# A minibinder for the helical surface of a recombinase domain

A mostly hydrophobic protein surface poses a problem of fit: a binder has to cover its nonpolar side chains closely while accommodating the polar groups among them. The target here was a resolvase/invertase-type recombinase catalytic domain-containing protein from Bacillota, possibly represented by a single domain. Its site combined alanines, larger hydrophobic residues, glutamines and a lysine, carried on helices and an adjoining loop.

Target sequence: MRRKKKTIECIEYLSVSAPLDKVDRLEDKQSKYIHEYVKNKEYMIVGTERRHGFSQNDVDRQWHQIVDKIKKKQVDGVIVANMSVITDNLIDAFVKIAQVQAAGGIIVTVDDGRLAMQLRGF

Starting binder: NSAKLTFDEYVERMTEEVKAADKRLKAEFRRANGGGALSPEARKAYKKKLFSTFPEINKRLKPRLQ

Predicted structure:
């Protein structure tokens, strides 16, 4: 039911690699970029999580919390600009994608939206 | 369609297969690059190839997820 008659409700996750005094503004720009991407699509942003220049441990904790919300059916998925903003480790990126998929959720990357369509198991 | 996978089992097997693919690709690119650090272009090519393995692995594993 969730995929055909309703928009797909997603949390956007904002993360930039930048000096602390620029992080908030650049995350705001990233949010605008994501919102422009979803305007004419089936996605709706119902929540925002931000890295705020925090450590990778904090990113991992925030990601786990998002996956948990998806497991509990509180949201349908997560949208990010690309996986490189979440982690600089390619294996960790794939693990994070797999966690969302295993939770029954949708993961969308704006820059790699074609990658999301190329991942046939979604 | 034999055994179904739990959430943890699916993540674990996906992780193992990606790590194996990564180990293989790193060895390939290091040999092609003379054993040294990869250029930015070589790193991009390596990442692209590693990223292409995810659909193939998931095609085998996702149908087994409970």
């Amino acid at each position: 039911m969730r995929r055909k008659k309703k928009t797909i409700e997603c949390i956007e996750y904002l993360s930039v690699s930048a000096p602390l005094d620029k992080v908030d503004r650049l995350e705001d720009k990233q949010s605008k970029y994501i919102h422009e991407y979803v305007k004419n699509k089936e996605y709706m942003i119902v929540g925002t999580e931000r890295r705020h220049g925090f450590s990778q441990n904090d990113v991992d904790r925030q990601w786990h919390q998002i996956v948990d919300k998806i497991k509990k059916k509180q949201v349908d998925g997560v949208i990010v600009a690309n996986m490189s903003v979440i982690t600089d480790n390619l294996i960790d990126a794939f693990v994070k994608i797999a966690q969302v998929q295993a939770a029954g959720g949708i993961i969308v990357t704006v820059d790699d939206g074609r990658l999301a369509m190329q991942l046939r198991g979604f | 369609n034999s055994a179904k996978l739990t959430f943890d089992e699916y993540v674990e097997r996906m992780t193992e297969e990606v790590k194996a693919a990564d180990k293989r690709l790193k060895a390939e690119f290091r040999r092609a690059n003379g054993g040294g650090a990869l250029s930015p272009e070589a790193r991009k090519a390596y990442k692209k190839k590693l990223f292409s393995t995810f659909p193939e692995i998931n095609k085998r594993l996702k149908p087994r997820l409970q």

All structures and binding effects were predicted by computation, and none was measured in an experiment. The 66-residue binder met the target mainly through two helices. Each trial was made from, and compared with, the best design so far, called the reference.

## The two helices and their periphery

In trial 1, F7W/F51W was expected to make little difference and was not kept. In helix 1, binder Trp7 touched target Val67, Lys71, Gln99, Ala102 and Ala103, as Phe7 had, and added a hydrogen bond to the Gln99 backbone. In helix 2, binder Trp51 kept target Phe94 and exchanged Leu115 for Leu90, Ile97 and Phe122. Losses nearby may have offset these gains, since binder Leu50 left target Phe94 and binder Phe54 left target Gln101.

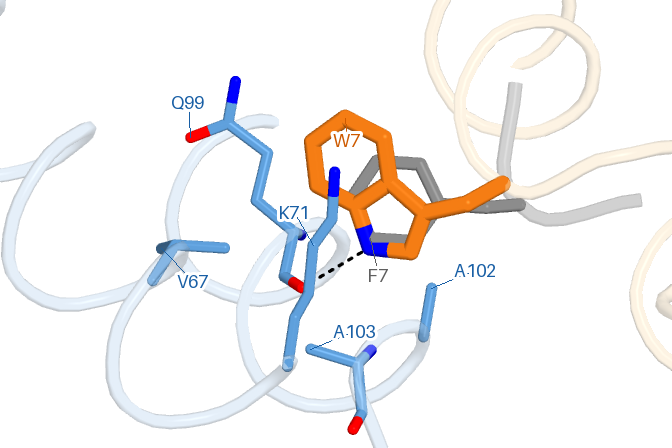
F7W beside target Val67, Lys71, Gln99, Ala102 and Ala103, with the old side chain gray, the new one orange and target residues blue. Dashes in these pictures mark polar contacts in a single prediction; the text counts only contacts that most of the models share.

S2N, in trial 2, was expected neither to help nor to hurt, so the reference stood. Neither small polar side chain made steady contact with the target from this binder loop. Contacts of binder Val18 with target Phe94 and binder Phe54 with target Gln101 disappeared at no evident cost.

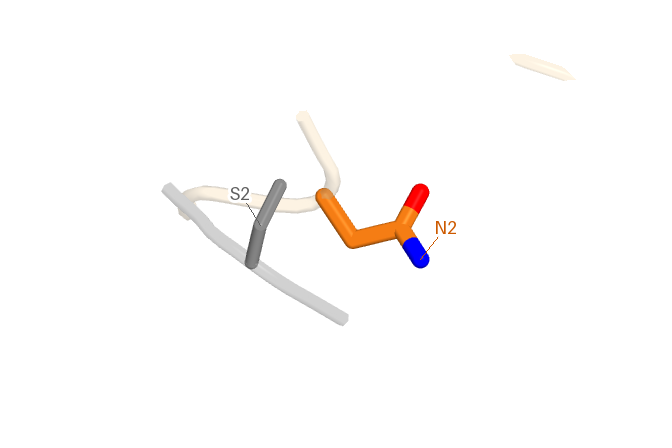
S2N, with no target residue near enough to draw.

Trial 3 introduced F29A/P55Q, which was expected to help greatly and became the reference. Binder position 29, in helix 1, had no steady target contact before or after. In helix 2, Pro55 had grazed target Gln118, whereas Gln55 had no lasting partner. Binder Phe51 gained target Met117, and binder Phe54 lost target Gln101. These contacts hardly explain so large a gain. Removing a proline may have favored the helix, but neither edit was tried alone.

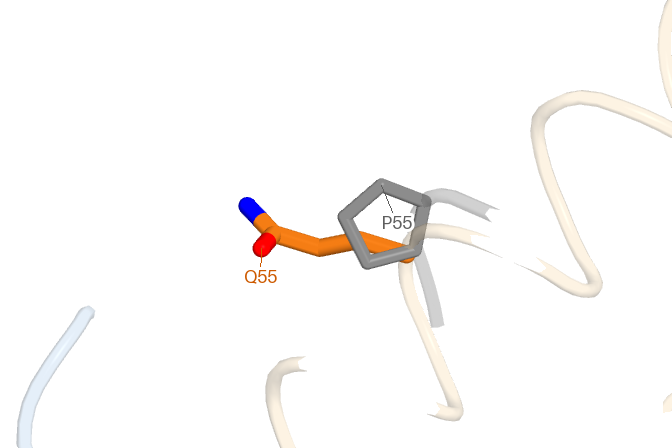
P55Q, with the old binder laid onto the new pose and no target residue near enough to draw.

## Side chains facing target Phe94 and Ala102

The Y10F/L50F pair of trial 4 was expected to hurt badly and was dropped. Without its hydroxyl, binder residue 10 in helix 1 kept target Ala102 but lost Ala98. In helix 2, binder Leu50 had rested against target Leu90 and Phe94, and Phe50 also reached Ile91. The rigid ring may have fitted less well despite touching more, though this pair alone could not assign the blame.

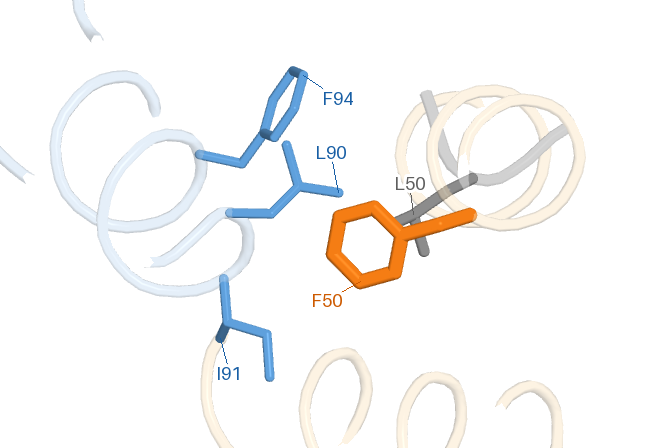
L50F beside target Leu90, Ile91 and Phe94.

Trial 5, Y10F/K59R, was expected to be roughly neutral and left the reference unchanged. Binder Phe10 again touched only target Ala102, and position 59 in helix 2 had no steady contact as either lysine or arginine. Binder Asn58 gained a hydrogen bond to target Gln101. Because Y10F was tolerated here, L50F was the likelier cause of the preceding loss.

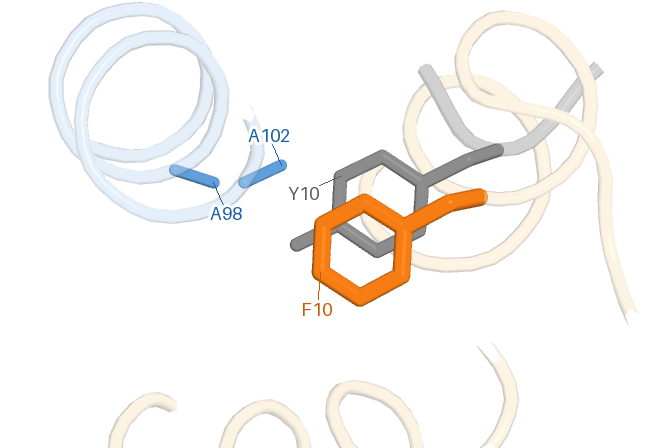
Y10F beside target Ala98 and Ala102.

F51N/K62E was expected to hurt severely in trial 6 and was discarded. Binder Phe51 had lain against target Phe94 and Met117. Asn51 kept the former and hydrogen-bonded to the backbone of the latter, but offered much less nonpolar surface. Further along helix 2, Glu62 lost the hydrogen bond from binder Lys62 to the target Gln101 backbone, although binder Asn58 gained one to that residue. Poorer hydrophobic coverage and the charge reversal could both have contributed.

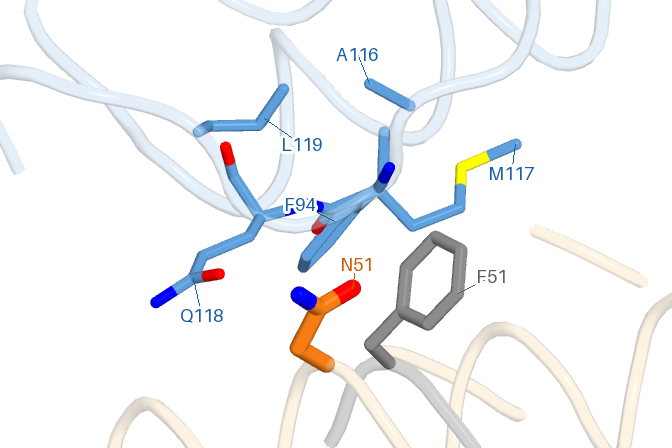
F51N beside target Phe94, Ala116, Met117, Gln118 and Leu119.

Trial 7 combined F7I/K19L, which was expected to hurt and was not retained. Binder Ile7 touched only target Lys71, giving up Val67, Gln99, Ala102 and Ala103. In helix 1, binder Leu19 met target Ile91 just as Lys19 had, and the bond from binder Asn58 to target Gln101 appeared again. The contacts suggested that a shorter, branched side chain could not span the patch covered by the phenyl ring.

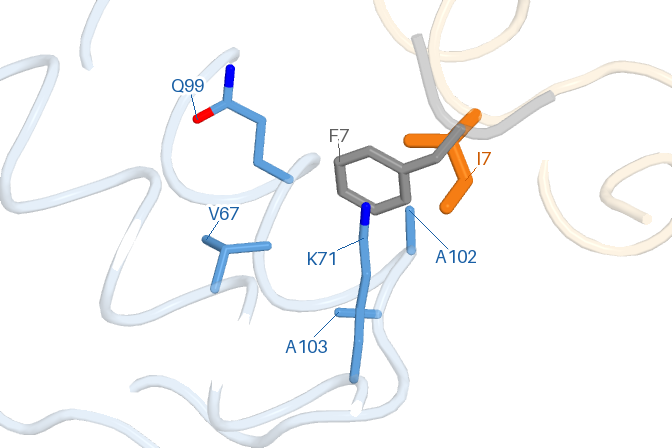
F7I beside target Val67, Lys71, Gln99, Ala102 and Ala103.

In trial 8, F7D/V11T was also expected to hurt, leaving the reference in place. Binder Asp7 traded the ring's broad packing for a salt bridge with target Lys71. Binder Thr11, a helical turn away, hydrogen-bonded to target Gln99, against which Val11 had rested. Binder Asn58 bonded to target Gln101, while binder Thr15 lost target Val95. The new polar interactions apparently did not repay the lost packing.

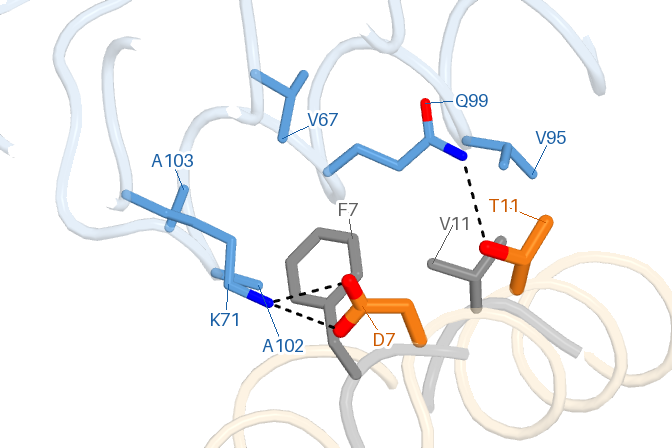
F7D/V11T beside target Val67, Lys71, Val95, Gln99, Ala102 and Ala103.

## Along helix 2

R43W, the edit in trial 9, was expected to have little effect and was not carried forward. Binder Arg43 had only brushed Phe122, the target's terminal residue, whereas Trp43 hydrogen-bonded to its backbone. Binder Asn58 again bonded to target Gln101. A bond to a potentially mobile chain end may be worth little in competition with water.

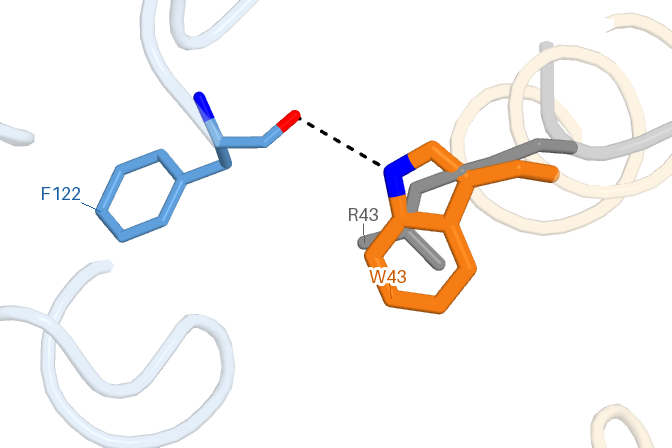
R43W beside target Phe122.

Trial 10 brought V11A/F51V, which was expected to hurt and was set aside. Binder Ala11 only skimmed target Val95 and Gln99, where Val11 had sat firmly against Gln99. Binder Val51 still reached target Phe94 and Met117, but with a smaller side chain. Binder Thr15 lost target Val95, and binder Asn58 gained its bond to target Gln101. Either truncation could have loosened the fit.

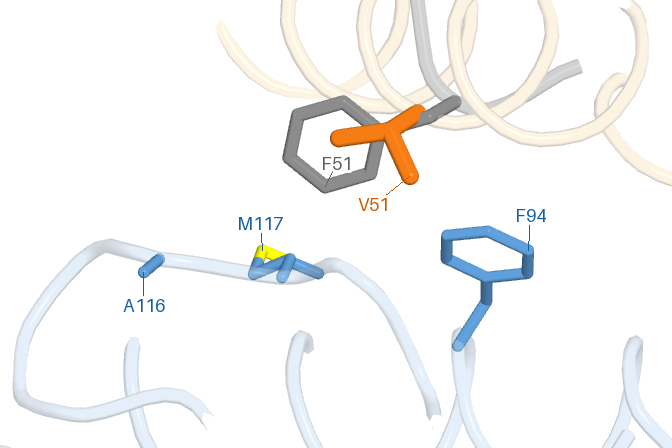
F51V beside target Phe94, Ala116 and Met117.

K62L was expected to help in trial 11 and entered the reference. Binder Lys62 had hydrogen-bonded to the target Gln101 backbone, while Leu62 settled against target Ala102, whose methyl group plausibly suited an aliphatic partner. Binder Asn58 bonded to target Gln101 as well, but that bond had also accompanied neutral and harmful edits and was unlikely to explain the gain alone.

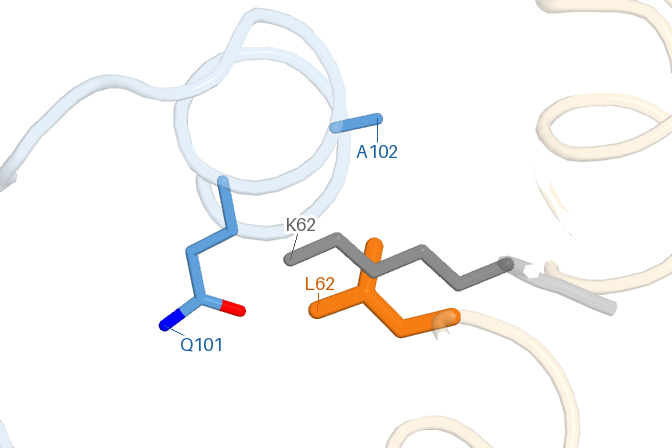
K62L beside target Gln101 and Ala102.

## The target surface around Ala98, Gln99 and Ala102

In trial 12, V11Y was expected to hurt greatly and was rejected. In this reference, binder Val11 lightly touched target Val95 and Gln99. The tyrosine variant could not be placed with confidence, so its contacts were uncertain. One possibility was that the space between the helices was too narrow for a ring.

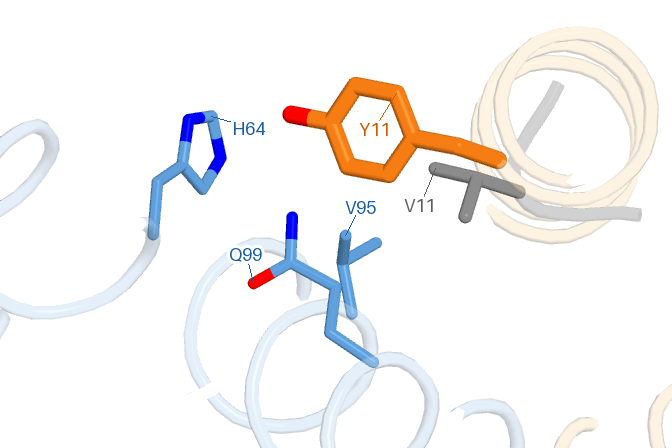
V11Y beside target His64, Val95 and Gln99.

Trial 13 made the edit Y10W, which was expected to hurt badly and was not kept. Binder Trp10 touched target Ala98 and Ala102 just as Tyr10 had, so the contacts did not explain the result. The larger indole may have been hard to seat against this shallow alanine surface.

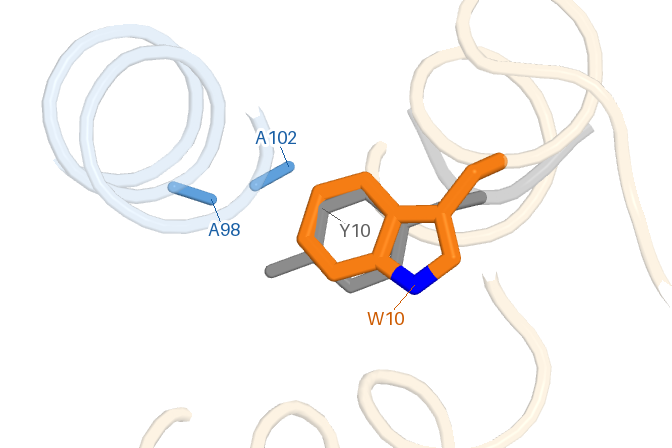
Y10W beside target Ala98 and Ala102.

The V11T/R43E pair in trial 14 was expected to help, and both edits were carried forward. Binder Thr11 pressed against target Gln99, which Val11 had only grazed, and position 43 had no steady contact before or after. Binder Phe51 gained target Ala116, while binder Thr15 lost target Val95. Threonine, valine-sized but polar, may have suited the neighboring glutamine, although its effect could not be separated from the charge reversal.

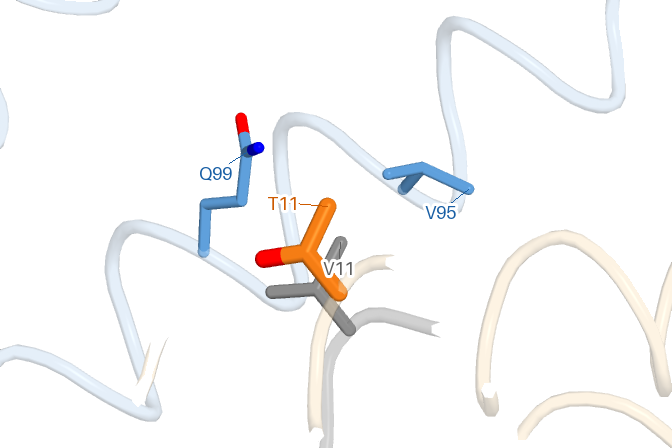
V11T beside target Val95 and Gln99.

Y10L/T11V, in trial 15, was expected to hurt, so the reference held. Binder Leu10 lost target Ala98 and scarcely reached Ala102, while binder Val11 maintained contact with target Gln99. Binder Thr15, Phe51 and Leu62 gained target Val95, Leu119 and Gln101, respectively, and binder Lys19 lost target Ile91. Losing the ring was a plausible cause, but removing the threonine may also have mattered.

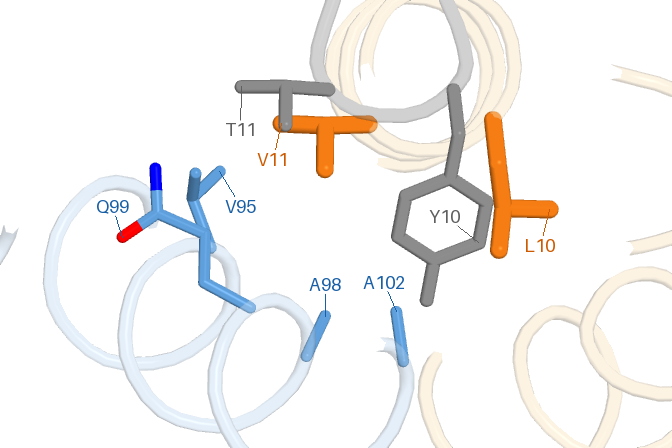
Y10L/T11V beside target Val95, Ala98, Gln99 and Ala102.

## The two ends of the interface

Trial 16 paired F7I/D22N, which was expected to hurt severely and was dropped. Binder Ile7 retained only a glancing contact with target Lys71 from the patch that Phe7 had covered. Further along helix 1, binder Asn22 had a fainter contact with target Ile91 than Asp22 had. Both ends of the helix's footprint thus seemed to loosen.

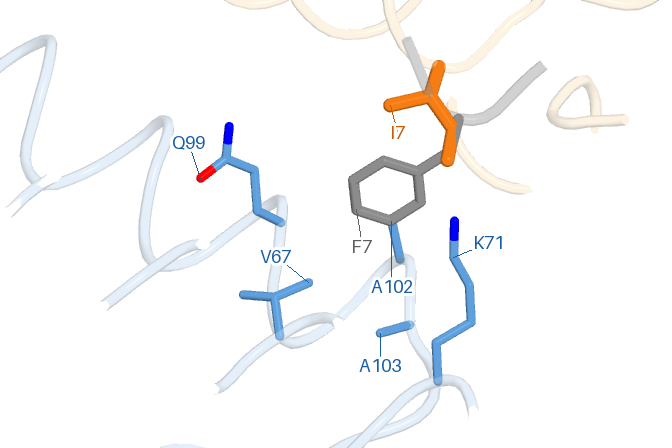
F7I beside target Val67, Lys71, Gln99, Ala102 and Ala103.

On its own in trial 17, F7Q was expected to hurt greatly and was discarded. Binder Gln7 lay against target Lys71 and hydrogen-bonded to it, but abandoned Val67, Gln99, Ala102 and Ala103. This single edit gave the clearest evidence that a local polar bond could not replace broad aromatic coverage here.

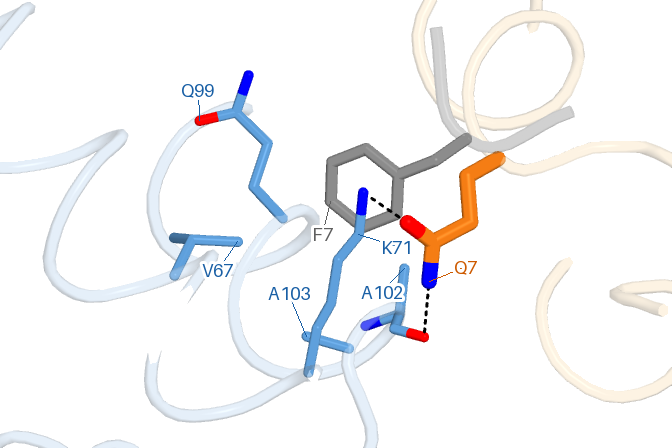
F7Q beside target Val67, Lys71, Gln99, Ala102 and Ala103.

In trial 18, K47Y/L62F was expected to hurt badly, and neither edit was kept. In helix 2, binder Tyr47 retained target Leu90 but lost Phe122, while binder Phe62 met target Ala102 as leucine had. Binder Tyr10 and Met14 both lost target Ala98, and binder Phe51 lost target Ala116. These scattered losses suggested that one or both new rings had shifted how the binder sat.

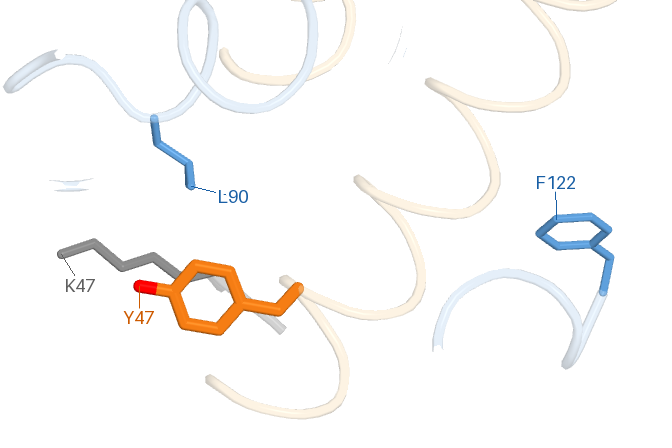
K47Y beside target Leu90 and Phe122.

Trial 19 introduced K4P/Y10F, which was expected to help and became the reference. Binder position 4, in a loop, had no steady target contact in either form. Binder Phe10 this time preserved tyrosine's contacts with target Ala98 and Ala102, while binder Phe51 gained target Leu119 and binder Leu62 gained target Gln101. Proline may have stiffened the loop, or the plain ring may have suited this reference better, but the effects were not separated.

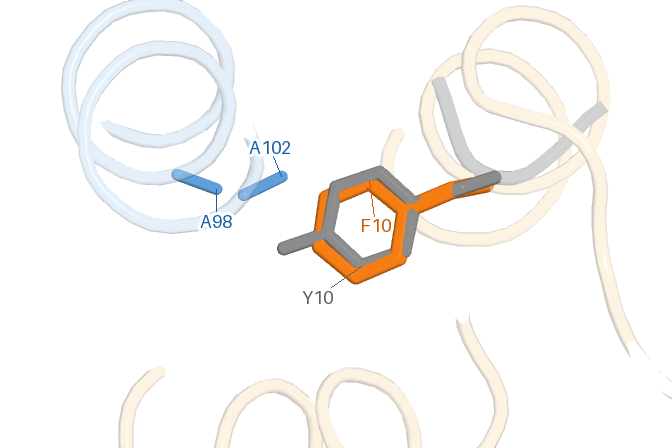
Y10F beside target Ala98 and Ala102.

## The whole interface

The best design came from trial 19 and carried K4P/Y10F/V11T/F29A/R43E/P55Q/K62L. Together these edits were expected to help greatly relative to the start, and the interface was predicted with confidence.

Final binder: NSAPLTFDEFTERMTEEVKAADKRLKAEARRANGGGALSPEAEKAYKKKLFSTFQEINKRLLPRLQ

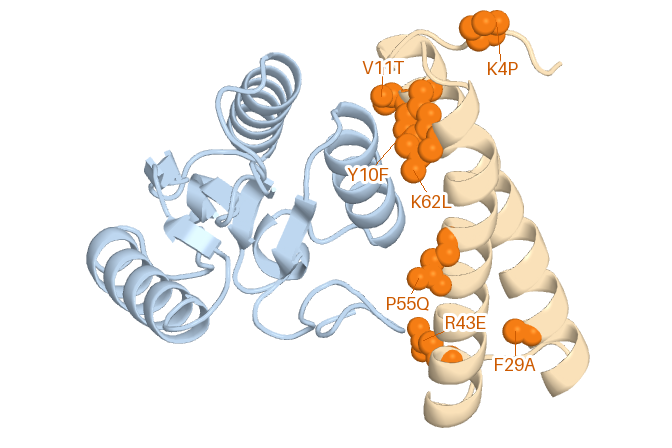
The final complex, with the target pale blue, the binder pale orange and side chains that differ from the start shown as orange spheres.

The predictions favored an aromatic ring at binder position 7, spanning target Val67, Lys71, Gln99, Ala102 and Ala103. They favored phenylalanine or tyrosine at position 10 over target Ala98 and Ala102, and phenylalanine at 51 between target Phe94 and the Ala116 to Leu119 loop. Tryptophans at 7 and 51 together were tolerated without benefit. Position 11 suited a compact threonine or valine, and position 62 a leucine. Binder Met14, Val18, Leu50 and Phe54 extended the hydrophobic face, with Asn58 bonding to target Gln101.

The predictions argued against polar or aliphatic replacements for Phe7, tryptophan at 10 and tyrosine at 11. Less directly, paired edits argued against smaller residues at 51, leucine at 10 and new rings at 47, 50 or 62. Overall, they favored closely sized nonpolar side chains over extra bulk or polar bonds gained at the expense of packing.